# A nanobody against ribosomal protein uL10

An arginine near the target's N-terminus stood out at this site, projecting from a helix into a cluster of acidic nanobody side chains. The target was large ribosomal subunit protein uL10 from candidate-phylum bacteria, and the binder was a 126-residue nanobody. All structures and outcomes here were computed, with effects judged by comparing predicted interfaces, and nothing was measured.

Target sequence: MPNERNKKLVKEIKEKIETANSITFTDYAGISADQANALRQKVKDAGGEVLVAKNTLFKAAIDENGDKSITDAKKDLEGPTMTIFGFKDPILPIKALFEFAKNIDLPKVKSAIIEGIYNSAEKVSVIKTIPSKEELLTKIVSSMNSPISGFVNTISGVQRKFIFAVNAIAKKKTEGGAN

Starting nanobody: QVQLVESGGGPVEAGGSLRLSCAASGRTFEDYDMAWFRQAPGKEREFLSVLEDDIDSISIADSVKGRFTMSRDPAKITVYLQMNGLKPEDTAVYYCAAKSYLEDPDPGDAILYHDWGQGTQVTVSS

Predicted starting complex, target first:
Amino acid sequence: MPNERNKKLVKEIKEKIETANSITFTDYAGISADQANALRQKVKDAGGEVLVAKNTLFKAAIDENGDKSITDAKKDLEGPTMTIFGFKDPILPIKALFEFAKNIDLPKVKSAIIEGIYNSAEKVSVIKTIPSKEELLTKIVSSMNSPISGFVNTISGVQRKFIFAVNAIAKKKTEGGAN
Amino acid sequence: QVQLVESGGGPVEAGGSLRLSCAASGRTFEDYDMAWFRQAPGKEREFLSVLEDDIDSISIADSVKGRFTMSRDPAKITVYLQMNGLKPEDTAVYYCAAKSYLEDPDPGDAILYHDWGQGTQVTVSS
Repeated sequence: MPNERNKKLVKEIKEKIETANSITFTDYAGISADQANALRQKVKDAGGEVLVAKNTLFKAAIDENGDKSITDAKKDLEGPTMTIFGFKDPILPIKALFEFAKNIDLPKVKSAIIEGIYNSAEKVSVIKTIPSKEELLTKIVSSMNSPISGFVNTISGVQRKFIFAVNAIAKKKTEGGAN
Repeated sequence: QVQLVESGGGPVEAGGSLRLSCAASGRTFEDYDMAWFRQAPGKEREFLSVLEDDIDSISIADSVKGRFTMSRDPAKITVYLQMNGLKPEDTAVYYCAAKSYLEDPDPGDAILYHDWGQGTQVTVSS
């Protein structure tokens, strides 16, 4: 029955919300099917997943989650919404999205929950410049001829510090740039 | 993930009939919604029908309702599009497509479909 399908869908969306390290909400209006599938592949390669779910079902999954930061995103679930989950590195799928959008300027970012923090579209556009865990590891390995045992565990902290700094800069801008 | 191969297209006279087939490989239809689309030259892909196998539901677009019907074989490997009363404006490339049942806000929206066949040409002469 359709009601049972909807219950299953809400449960599965809730699981993705609970396991993701980032959740980016975008407006997919204007994207062709071929473009959407190219984006899906880029996001998948970045350790993420694209989902286009009915807004009412996504809102129901948020309501079952109870997390305040994800609840702030409910207002962005209006109109055509494509959701990008980052299950591993929270930044890599966001970078993949912006790289994809470089030439066609689509899809448009509405907001993102990154490491449990709500970010407006403006904040997300700055966050794309934060080095990913893999980018930092690649630079370290390229500069070294030795095992990198131990470095991996501290790289997530660098990303968190950058995210905090970006949020502080964006907060300063919205408060009128507190001279 | 699902490989799709369409067949059964070709030239047909106006008023005639064709039956298109789409063979799926890799997996059965249990985890997928299967659909037919078409694309006329210079136009966007147009939704025709979808099978939601988990709820045993077939939907047909209003533009072709009464002329086109969708069905499946019992083994859940092949879906069909029976096209009757064909008109010159039905000339297009016809596609079979598959999507996750998770993506459901408008099953007629082509962006939801992850897997597409190569397409089969249908040409309706007047």

Numbering runs sequentially along each chain, without an antibody scheme. The arginine, target R5, initially formed salt bridges with binder D33, E52, D54 and D104. CDR3 made most other contacts, reaching from R5's helix across the L51–K54 stretch to the helix bearing N37 and R40. Each variant was built on the incumbent, the best design up to that point.

## D109F

With D109F, predicted binding deteriorated sharply relative to the incumbent. Binder D109, in CDR3, had only grazed target Y28. Phenylalanine might have paired with that ring, but the variant had no reliable pose, leaving the cause unclear.

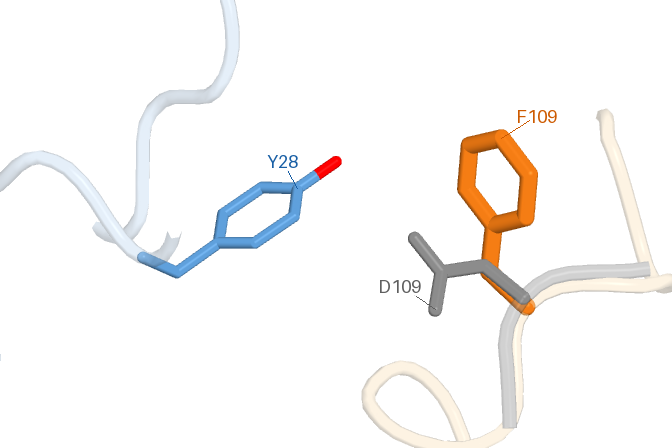
D109F is shown near target Y28, with the old side chain gray, the new one orange and target residues blue. In every panel, a dashed line is a polar contact in that particular model; the description keeps to bonds found in a majority of the models.

## I55S

Predicted affinity after I55S turned out essentially unchanged, and the incumbent stayed. The CDR2 isoleucine had rested against target R5, whereas serine made no consistent contact. Binder I111 picked up packing against target I31 and M82, so the lost contact was perhaps either minor or offset.

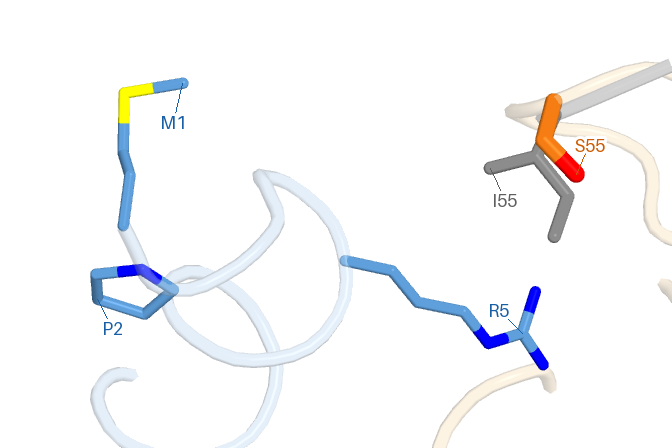
I55S is shown with target M1, P2 and R5.

## L102F + L112F

L102F + L112F greatly worsened predicted binding. Of these CDR3 leucines, L102 had lain against target L9 and E12, and L112 against V52. With phenylalanines, no dependable pose emerged. The rigid rings may have been too bulky, though neither change could be blamed individually.

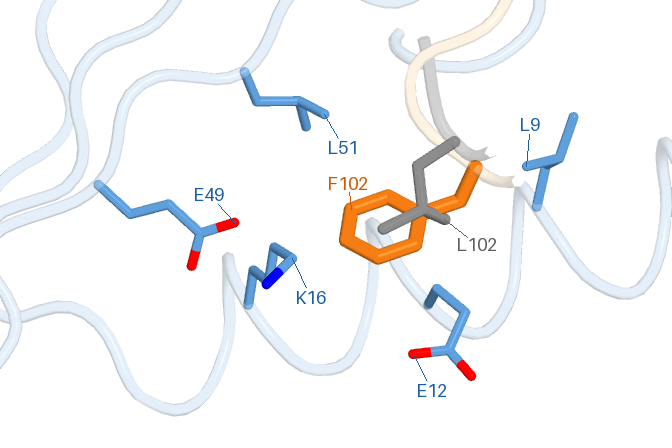
L102F is shown with target L9, E12, K16, E49 and L51.

## L102E

For the L102E variant, predicted affinity fell steeply, and the model could not place the binder with confidence. The change put a carboxylate where leucine had touched target L9 and E12. Lost hydrophobic contact and repulsion from E12 were both plausible causes.

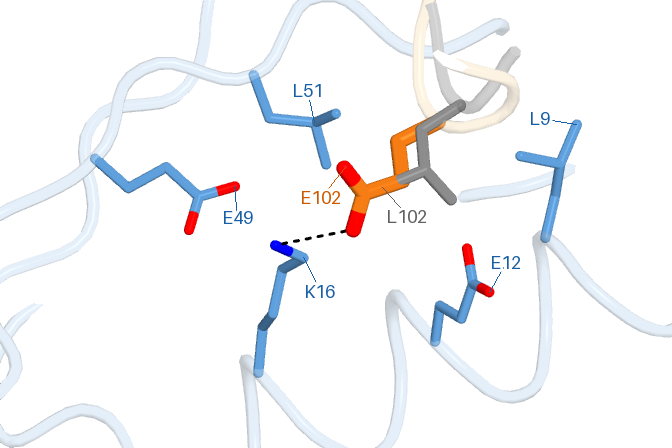
L102E is shown among target L9, E12, K16, E49 and L51.

## D54F + P105W

With D54F + P105W, modelled binding came out weaker than the incumbent's. In CDR2, F54 lay against target E4 and R5 but could not replace aspartate's salt bridge to R5. In CDR3, proline's contacts with target V52, A53 and K54 gave way to tryptophan's with K54 and N55.

Some packing was gained elsewhere, but hydrogen bonds from binder Y113 to target N37 and from binder H114 to target R40 disappeared. Either change could have been responsible.

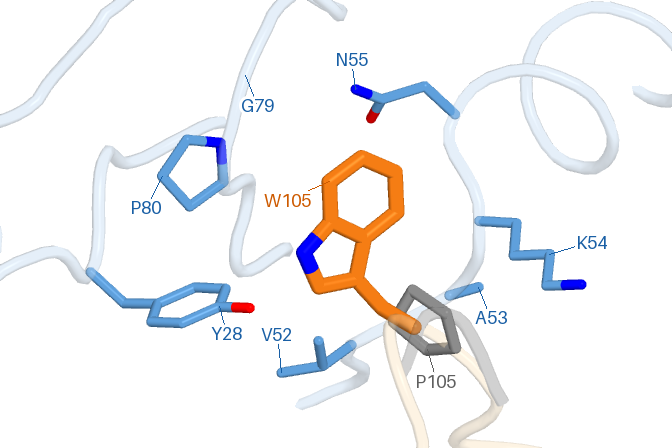
P105W is shown with target Y28, V52, A53, K54, N55, G79 and P80.

## Y101V

The predicted effect of Y101V was unfavorable. This CDR3 tyrosine had packed against target K8 and L9, with hydrogen bonds to E12 and, through its backbone, to R5. Valine only packed against R5 and L9. Binder E52 and I55 also stopped packing against R5, so the cost may have come from disturbing the arginine's surroundings.

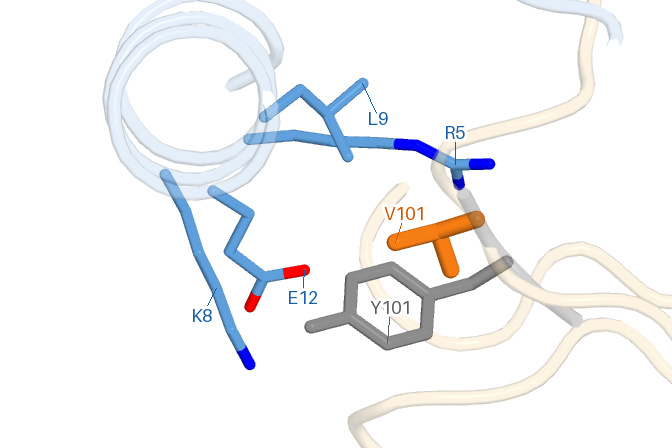
Y101V is shown with target R5, K8, L9 and E12.

## L102W + L112M

With L102W + L112M, predicted binding deteriorated severely. No trustworthy pose remained to show what replaced the leucines' contacts with target L9, E12 and V52. Both new side chains were hydrophobic, suggesting that shape mattered as well as hydrophobicity in at least one position.

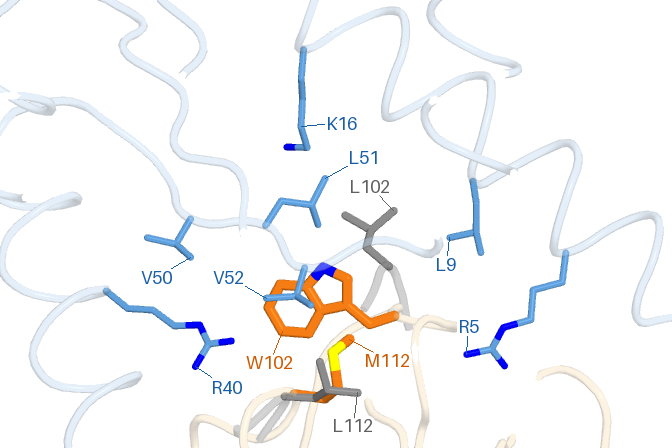
L102W + L112M is laid onto the earlier design's pose, with target R5, L9, K16, R40, V50, L51 and V52.

## P105A

Predicted affinity after P105A turned out higher, and this variant became the incumbent. Alanine kept only target V52 from proline's contacts with V52, A53 and K54. However, neighboring binder D104 gained a backbone-to-backbone hydrogen bond with V52 and packing against L9. Removing the proline ring probably let the loop align its main chain with the target's.

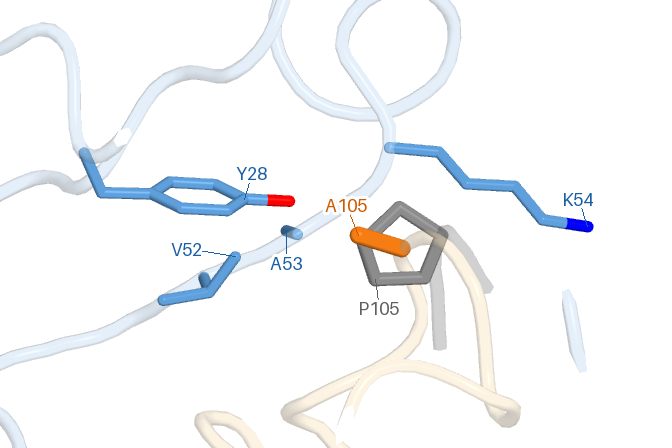
P105A is shown with target Y28, V52, A53 and K54.

## Y101P

Y101P improved predicted binding and was carried forward alongside P105A. Proline gave up tyrosine's packing on target K8 and L9 and its hydrogen bond to E12, merely brushing R5 and L9. Binder D104 also left L9, but binder L102 now reached target I13, K16 and L51.

Proline restricts the backbone and may have seated the adjacent leucine better. Valine had brought no such gain on the earlier design, which pointed to loop geometry more than side-chain size.

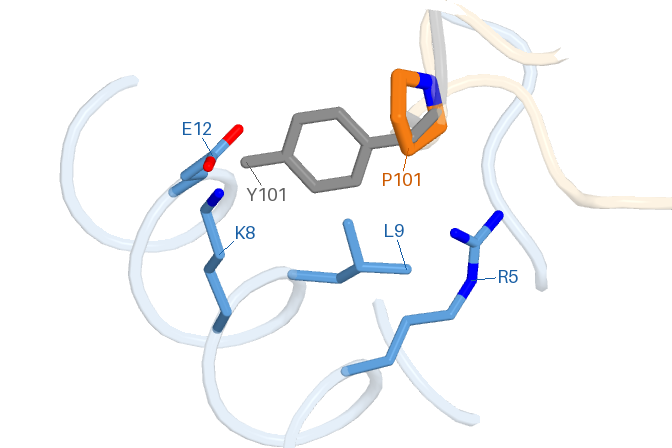
Y101P is shown with target R5, K8, L9 and E12.

## D33E + Y113F

For the D33E + Y113F variant, predicted affinity fell below the incumbent's. E33 in CDR1 retained the salt bridge to target R5, and F113 in CDR3 retained the backbone hydrogen bond to N37.

The losses lay elsewhere: binder E52's packing on R5, and backbone-directed hydrogen bonds from binder D104 to target K54 and from A105 to V52. Binder I111 gained contact with target I31. The contacts did not reveal which conservative change was responsible.

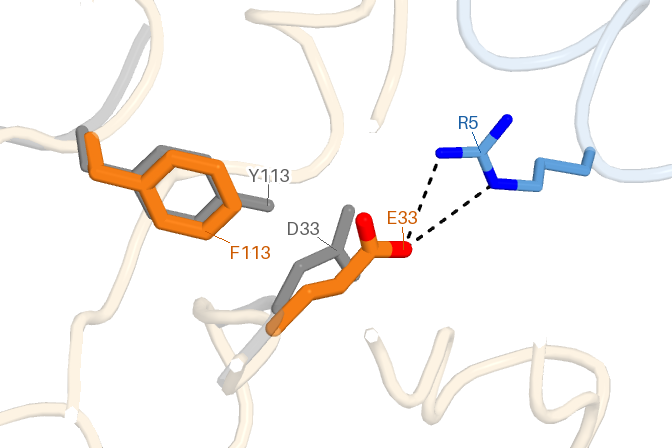
Y113F + D33E is shown with target R5.

## D109W

With D109W, modelled binding came out far weaker than the incumbent's. Tryptophan packed against target Y28, which aspartate had scarcely reached, and other packing appeared at L9 and I31. But binder framework R45 lost its salt bridge to target D34, L102 left I13, and D104 lost its hydrogen bond to the K54 backbone. Taken with D109F, this suggested that an aromatic ring here unsettled the loop.

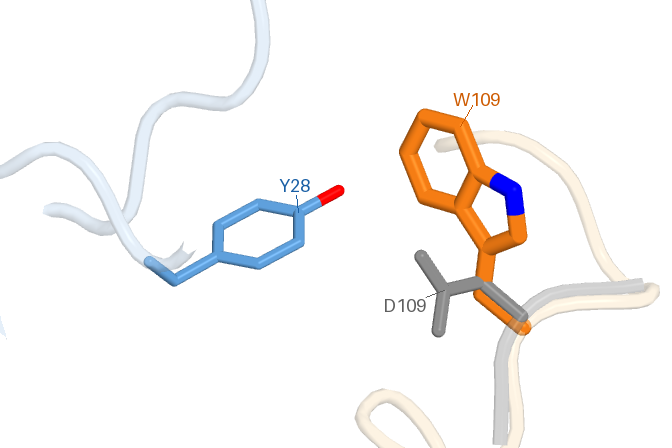
D109W is shown beside target Y28.

## D104A + H114L

The predicted effect of D104A + H114L, both in CDR3, was strongly unfavorable. D104 had hydrogen-bonded to the backbones of target V52 and K54, while alanine made only glancing contacts. L114 still packed against target R40 but lacked histidine's hydrogen bonds to R40 and N37.

Binder A105's backbone bond to V52 also went, as did the packing of L102 on I13 and W116 on A33. Losing polar anchors at separate points probably loosened the loop, though each change's share was unknown.

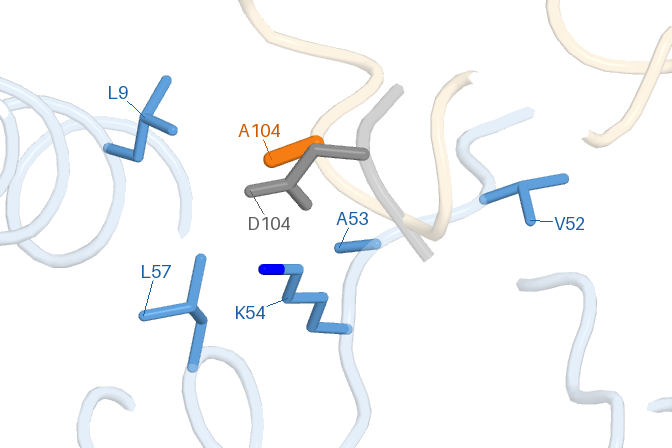
D104A is shown with target L9, V52, A53, K54 and L57.

## K99H + L112V

With K99H + L112V, predicted binding deteriorated markedly. Histidine removed a positive CDR3 charge from beside target R5 and made no lasting contact, while valine still touched V52.

Binder I111 gained packing on target I31 and M82, but I55 left R5, and D104 and A105 lost their hydrogen bonds to the K54 and V52 backbones. Any relief of repulsion was apparently outweighed, with neither change isolated as the cause.

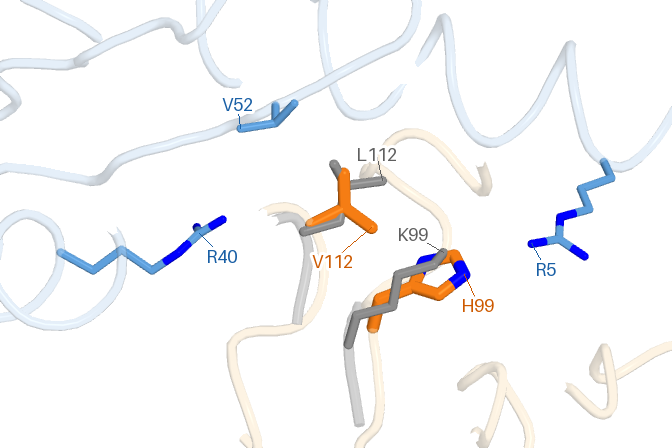
L112V + K99H is shown with target R5, R40 and V52.

## H114S

Predicted affinity after H114S turned out much lower. Histidine had packed against target R40 and hydrogen-bonded to both R40 and N37, whereas serine hardly reached either. Binder E103 gained packing on target V52, but A105 lost its hold there and E52 stopped packing on R5. Serine was probably too short to brace this end of CDR3.

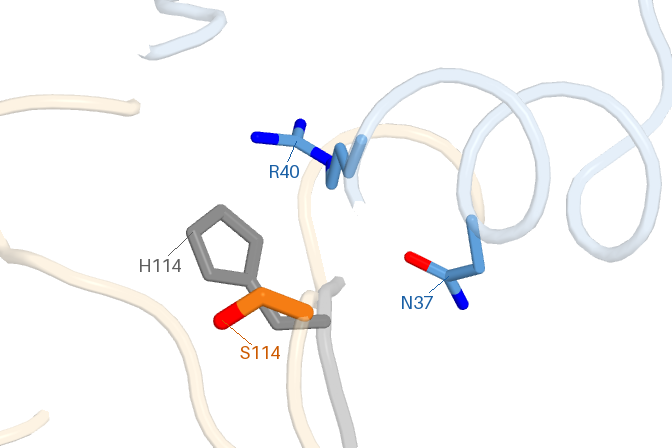
H114S is shown with target N37 and R40.

## I111V + H114Q

I111V + H114Q improved predicted binding and replaced the incumbent. V111 kept isoleucine's Y28 contact and backbone hydrogen bond to target R40, while trading V52 for I31 and A36. Q114 lost the hydrogen bond to R40 but preserved the packing there and the backbone bond to N37, a combination neither leucine nor serine had kept.

Binder D109 also gained a hydrogen bond to target Y28. The smaller valine and long, polar glutamine may have let the loop settle, but neither was tested alone.

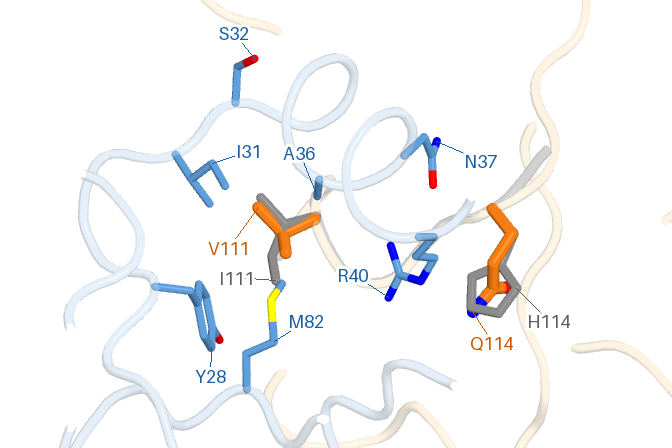
I111V + H114Q is shown with target Y28, I31, S32, A36, N37, R40 and M82.

## Overall best design

The best design carried Y101P + P105A + I111V + H114Q, all in CDR3. It had a confidently modelled interface and far better predicted binding than the start.

Final nanobody: QVQLVESGGGPVEAGGSLRLSCAASGRTFEDYDMAWFRQAPGKEREFLSVLEDDIDSISIADSVKGRFTMSRDPAKITVYLQMNGLKPEDTAVYYCAAKSPLEDADPGDAVLYQDWGQGTQVTVSS

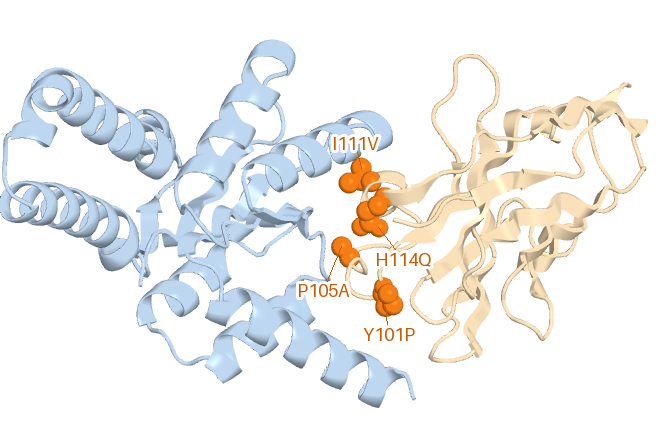
The whole final complex is shown with the target pale blue, the binder pale orange and side chains differing from the start as orange spheres.

## What this target wants

The predictions favored a CDR3 whose backbone fitted the target closely. Binder P101 accompanied fuller packing of L102 against target L9, E12, I13, K16 and L51. D104 and a small A105 hydrogen-bonded to the V52–K54 backbone, with L112 resting on V52.

Charge pairing persisted in the best model, with acidic binder residues 33, 52 and 54 around target R5 and E103 against R40. Near target Y28, N37 and R40, the predictions favored aspartate at 109, a compact hydrophobic residue at 111, and a polar side chain at 114 long enough to lie against R40. Position 55 tolerated serine.

The predictions disfavored aromatics at 109, glutamate at 102, valine at 101, serine at 114, and replacing L102 and L112 together with larger or longer side chains. Extra packing generally did not compensate when hydrogen bonds along CDR3 were lost.